The target is a LytTR family transcriptional regulator from Oenococcus sicerae: MKIEFQKNLQLADDEISIVVQAAKKTLEVSHLIDYLAKFGQNHADILPIKSDDRILMVRAATIIKVEVGRNSLMVYSTQDNFSVNERLYKFKERFDQDNFIQISKSTMINIDHLLSLEDSFSGTMTAILTGQIKANVSRKYLADLAKRLGL

The starting binder is an antibody Fv: VH: EVQLVESGGALVQPGRSLRLSCAASGFTISDYIMHWVRQAPGKGLEWVSGIGGRRPLTGYADSVKGRFTISRDNAKNSLYLQVNSLRAEDTALYYCVKANIEELEGGHRVFVMDYWGQGTLVTVSS VL: DIVMTQFPLSLPVTPGEPASISCRSSQSLVDVDGDNDLDWYLQKPGQSPQLLIYLASHRFSGVPDRFSGSGSGTDFTLKISRVEAEDVGVYYCMQTYRGPTFGQGTRLEIK

The site includes the target loop from D119 to T124, which carries F121, a basic stretch at R139 and K140, and the following helix and tail, ending at L151. Antibody residues are prefixed heavy or light, and numbering is sequential along each chain. All structures are computed rather than measured, so every effect on binding is a prediction. Each round is compared with the reference, the best design so far.

## Round 1: heavy R109K

The first substitution modeled, heavy R109K in CDR-H3, appears to leave binding about the same. Lysine loses the arginine's salt bridge to target D144 and remains near the like-charged target K147, suggesting that the bridge brings little net benefit. The starting design remains the reference.

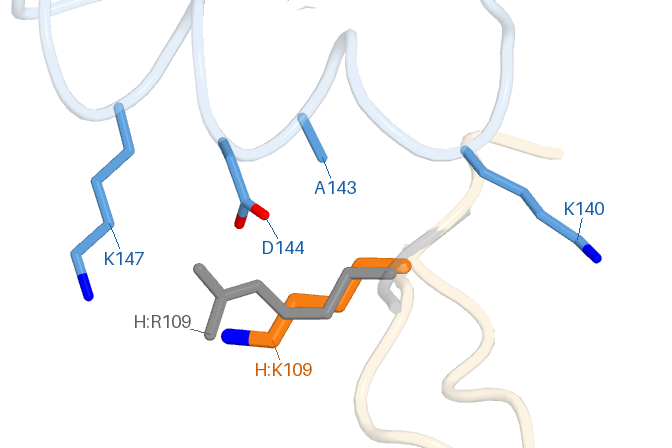
Heavy R109K beside target D144 and K147, with the old side chain gray, the new one orange and the target blue. Each close-up shows one of several predicted models, with close polar atoms joined by dashes; the text goes by what most predictions agree on, which may be fewer bonds.

## Round 2: heavy G52N, light D39E

Consider heavy G52N with light D39E. Predicted affinity falls sharply, and neither is kept. In the reference, heavy G52 in CDR-H2 grazes target F121, while light D39 in CDR-L1 forms a salt bridge with target R139. A longer acid might fit that bridge poorly, but the variant cannot be placed reliably, so the cause is unresolved.

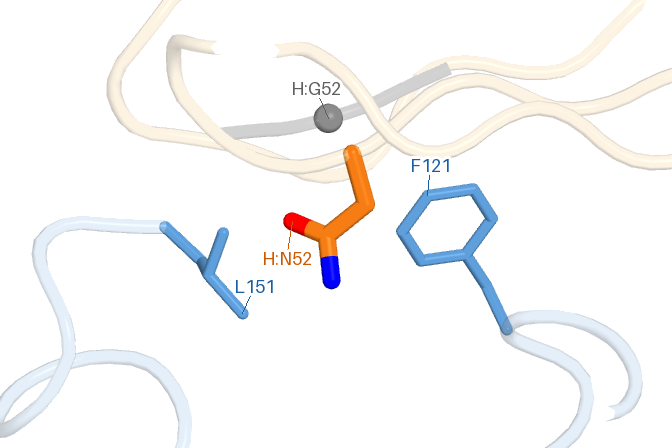
Heavy G52N, laid onto the earlier pose, near target F121 and L151.

## Round 3: light D37N, light R98K

Versus the reference, light D37N with light R98K is predicted to bind better. The neutral asparagine in CDR-L1 rests more lightly on target R139 than the aspartate did. In CDR-L3, a marginal contact with target S120 becomes a hydrogen bond from the lysine's backbone, and light T96 gains a backbone bond to target G123. Better seating of this loop may explain the gain, though neither substitution is isolated. Both are carried forward.

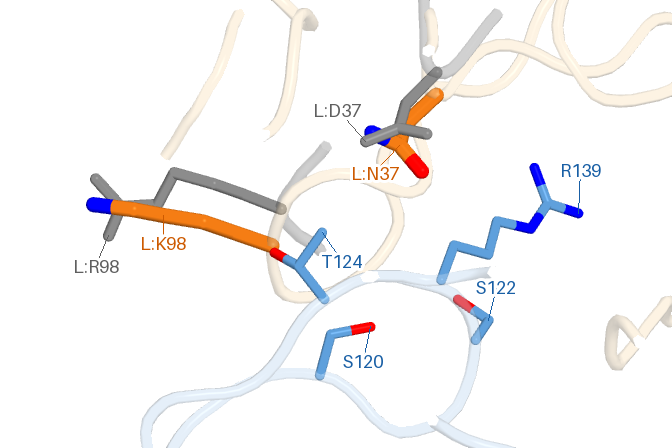
Light D37N and R98K with target S120, S122, T124 and R139.

## Round 4: heavy G53A, heavy R54N

For heavy G53A with heavy R54N, both in CDR-H2, predicted binding is up. Alanine adds a methyl group against target L151, which glycine scarcely reached, while asparagine gives up most of the arginine's contact with target G150. Heavy R55 gains a backbone hydrogen bond to target G150, although heavy I33 leaves target F121. The pair plausibly fits the target's tail better and enters the reference.

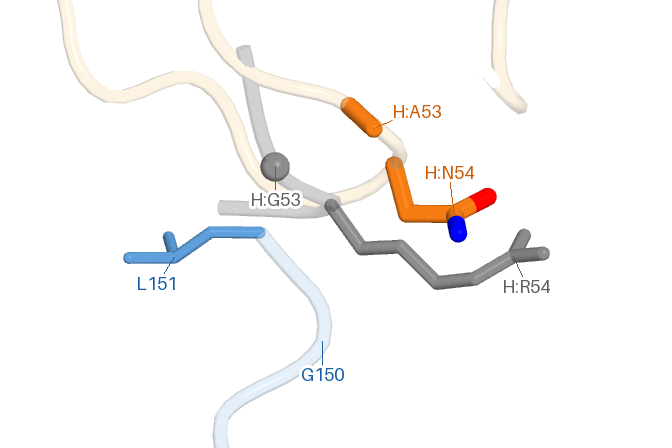
Heavy G53A and R54N near target G150 and L151, with the old binder laid onto the new pose.

## Round 5: light D35F, light P100A

Modeled together, light D35F and light P100A appear to impair binding severely and are discarded. The aspartate forms a salt bridge with target K140, which phenylalanine cannot make, and the proline rests against target S122. Lost charge pairing or a looser CDR-L3 could be responsible, but there is no dependable pose to examine.

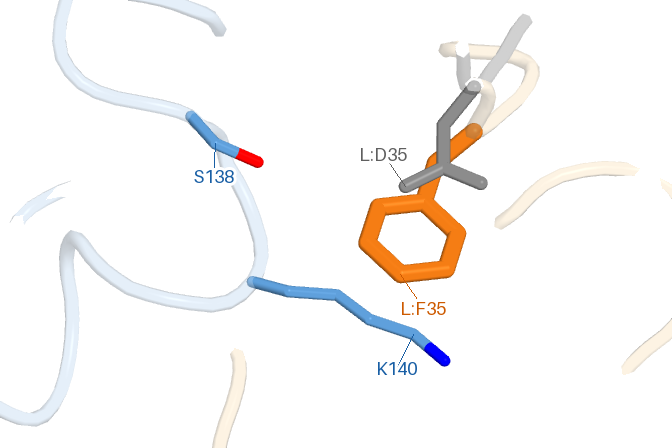
Light D35F with target S138 and K140.

## Round 6: heavy R109Q, light L38F

Take heavy R109Q with light L38F. Computed affinity is lowered, so the reference stands. Glutamine trades the salt bridge to target D144 for a hydrogen bond to target K147, while light position 38 stays marginal to target R139. Since lysine lost the same bridge harmlessly, the missing positive charge or the added bulk in CDR-L1 seems a likelier cause.

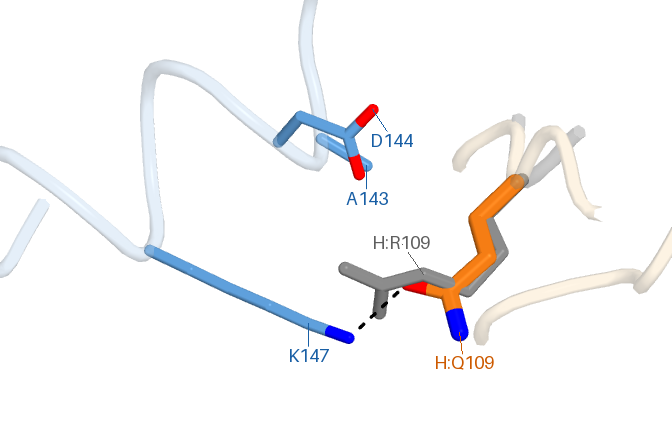
Heavy R109Q with target A143, D144 and K147.

## Round 7: light N37F, light Y97F

Against the reference, light N37F with light Y97F is expected to bind far worse, and both are dropped. Light F37 extends beyond target R139 to target S122 and T124, while light F97 keeps the backbone bond to target T124. The pose shifts, however, and the heavy chain loses contacts with target F121, K140 and G150. The new ring at light 37 may displace the antibody, though it is not tested alone.

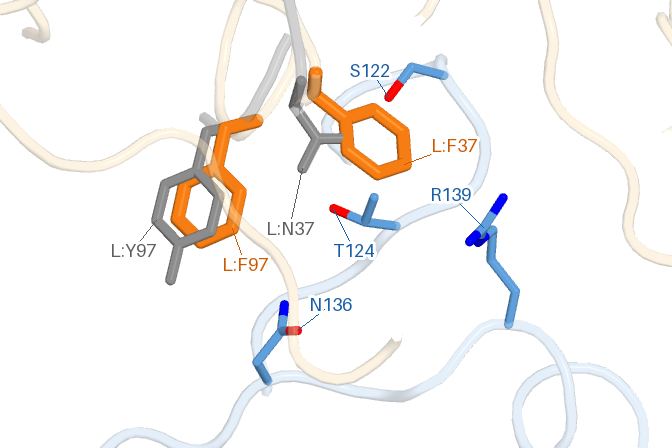
Light N37F and Y97F near target S122, T124 and R139, with the old binder laid onto the new pose.

## Round 8: heavy L57K

With heavy L57K in CDR-H2, predicted binding is down. Leucine lies against target F121 and L151, whereas lysine hydrogen-bonds to the backbone of target L117. Heavy R55 also loses its bond to target G150. A charged side chain seems a poor match for this nonpolar patch, and leucine is retained.

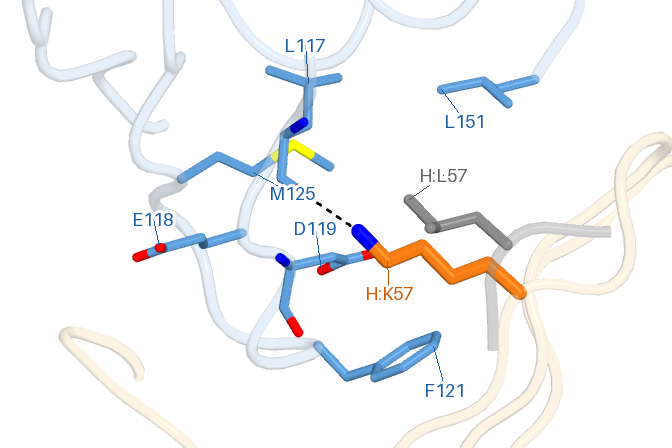
Heavy L57K among target L117, F121 and L151.

## Round 9: light D35W, light T96G

Here the model carries light D35W and light T96G, which appear to weaken binding greatly. The pose changes, and tryptophan, lacking the salt bridge to target K140, only brushes target R139. Glycine keeps a backbone bond to target S122 but loses threonine's packing and hydrogen bond with target R139. Neither is kept. Both aromatic replacements of light D35 accompany large losses, which suggests that the acid matters, although each has a partner substitution.

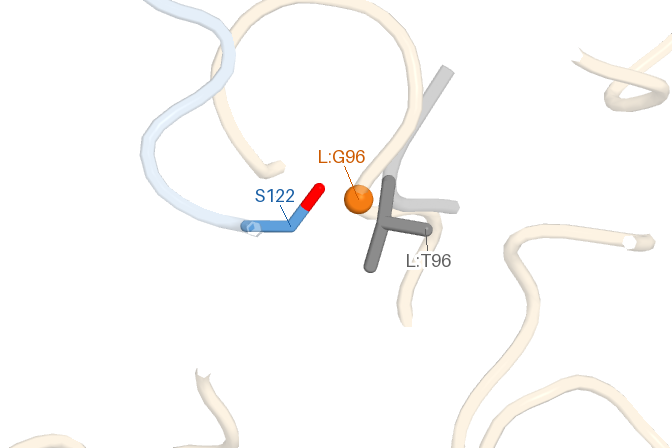
Light T96G beside target S122, with the old binder laid onto the new pose.

## Round 10: heavy G59N

Consider heavy G59N in CDR-H2. Predicted affinity is essentially unchanged, and the reference stays. Where glycine only skirted target F121, asparagine hydrogen-bonds to the backbone of target D119. Meanwhile, target F121 gains contact with heavy I33 and loses it with heavy W47. The new bond may merely repay the cost of displacing water.

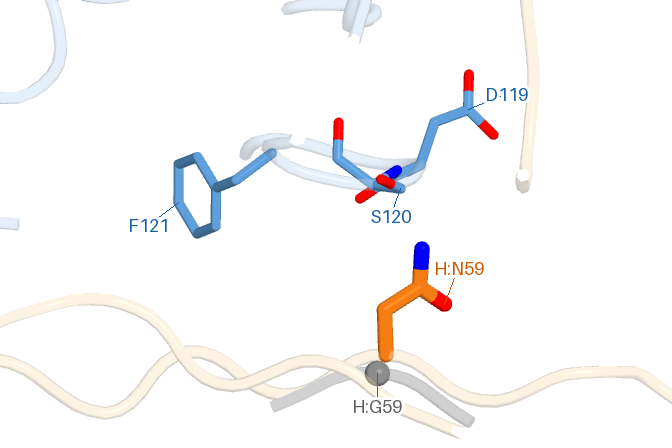
Heavy G59N with target D119, S120 and F121.

## Round 11: heavy V110I, light D33N

Compared with the reference, heavy V110I with light D33N is predicted to bind much worse and is set aside. Isoleucine in CDR-H3 still lies against target R139 and K140, and asparagine in CDR-L1 preserves hydrogen bonds to target K105 and S138. The contacts do not explain the loss. Removing a negative charge beside a basic surface is one possibility, and crowding at heavy 110 another.

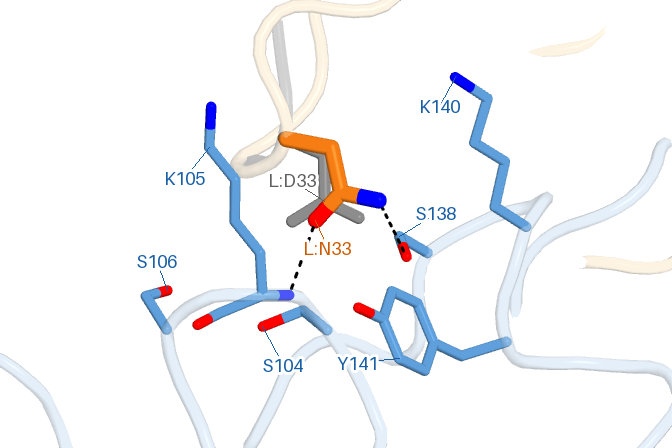
Light D33N among target S104, K105, S138 and Y141.

## Round 12: heavy G52Y

For heavy G52Y alone, computed binding is up. Glycine hardly reached target F121 and L151, but tyrosine packs against both, along with target M125 and A146, and hydrogen-bonds to the backbone of target F121. The ring appears to fill a vacant hydrophobic space, so lack of room here is unlikely to explain round 2. This variant becomes the reference.

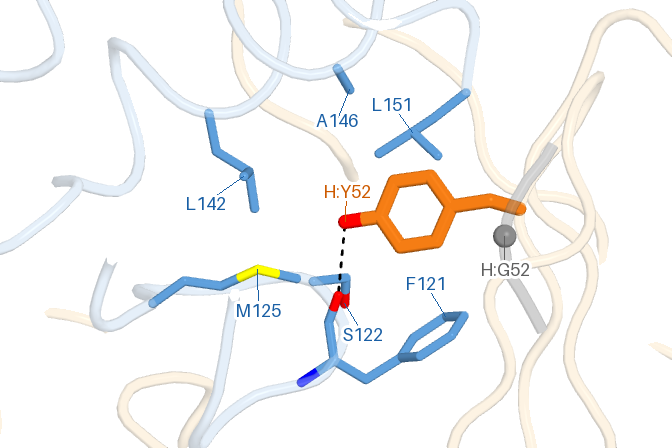
Heavy G52Y among target F121, M125, A146 and L151.

## Round 13: heavy R55I, heavy H108P

Modeled as a pair, heavy R55I and heavy H108P appear to impair binding. Isoleucine keeps contact with target L151 but not G150, and proline keeps target K140 but not Y141. Proline may also constrain CDR-H3 unfavorably. Either substitution could account for the decline, and neither is adopted.

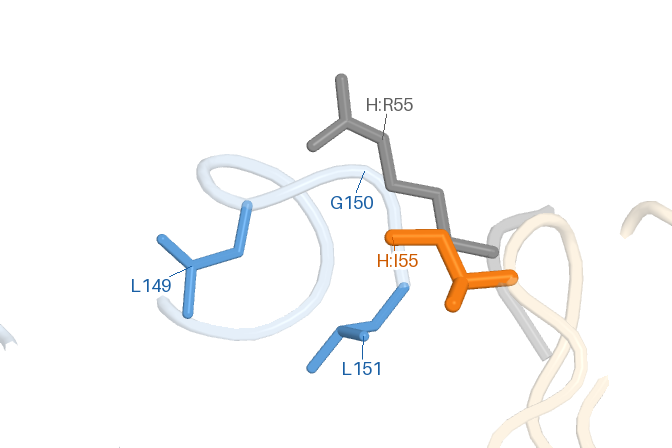
Heavy R55I beside target L149, G150 and L151.

## Round 14: heavy I51V, heavy V110F

Take heavy I51V with heavy V110F. Expected affinity is greatly lowered, leaving the reference in place. Heavy position 51 remains peripheral to target F121. Phenylalanine retains the valine's contact with target R139 but loses target K140, while heavy F111 and light D31 also lose contacts. Together with round 11, this hints that heavy 110 has little room beyond valine.

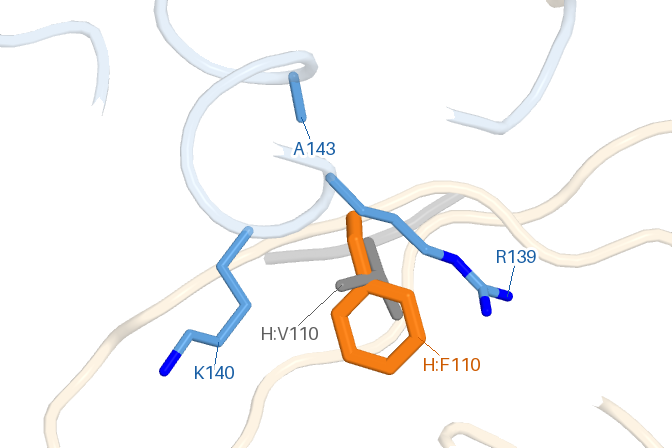
Heavy V110F with target R139, K140 and A143.

## Round 15: light T96V, light G99R

Versus the reference, light T96V with light G99R is predicted to bind better. Valine gives up threonine's hydrogen bond to target R139 but keeps the packing and makes a backbone bond to target G123. Arginine replaces a barely engaged glycine, hydrogen-bonding to target S120 and, through its backbone, to target S122. CDR-L3 seems to hold the target loop more closely, though the credit cannot be divided. Both are kept.

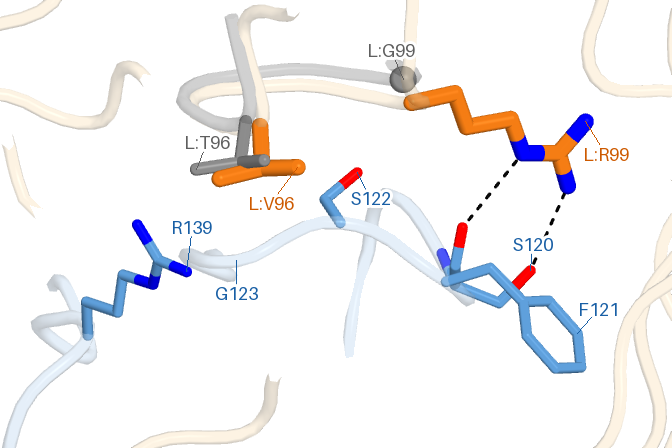
Light T96V and G99R with target S120, S122, G123 and R139.

## The resulting design

The best design is that of round 15: VH: EVQLVESGGALVQPGRSLRLSCAASGFTISDYIMHWVRQAPGKGLEWVSGIYANRPLTGYADSVKGRFTISRDNAKNSLYLQVNSLRAEDTALYYCVKANIEELEGGHRVFVMDYWGQGTLVTVSS VL: DIVMTQFPLSLPVTPGEPASISCRSSQSLVDVDGDNNLDWYLQKPGQSPQLLIYLASHRFSGVPDRFSGSGSGTDFTLKISRVEAEDVGVYYCMQVYKRPTFGQGTRLEIK

It carries heavy G52Y, G53A and R54N with light D37N, T96V, R98K and G99R, and is predicted to bind far better than the start, with a confidently modeled interface.

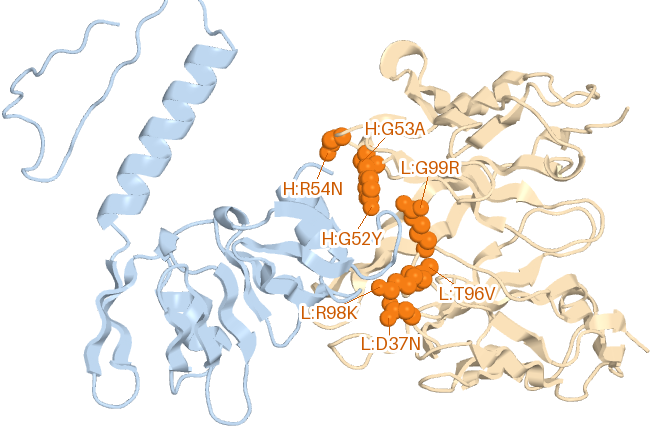
The final complex, with the target pale blue, the binder pale orange and side chains that differ from the start as orange spheres.

The predictions favor aromatic and aliphatic side chains around target F121 and L151. Tyrosine at heavy 52 and leucine at heavy 57 have the clearest support, from single substitutions. Along target D119 to T124, the models favor backbone hydrogen bonds from CDR-L3 and basic side chains, with light K98 finally pairing with target D119 and light R99 bonding to target S120.

Around target K105, R139 and K140, the preferred arrangement keeps aspartates at light 33, 35 and 39, with compact residues at light 37, light 96 and heavy 110. This evidence comes from paired substitutions and is less certain. The predictions argue against removing those acids, enlarging light 37 or heavy 110, or placing lysine at heavy 57, and an added hydrogen bond alone does not assure a gain.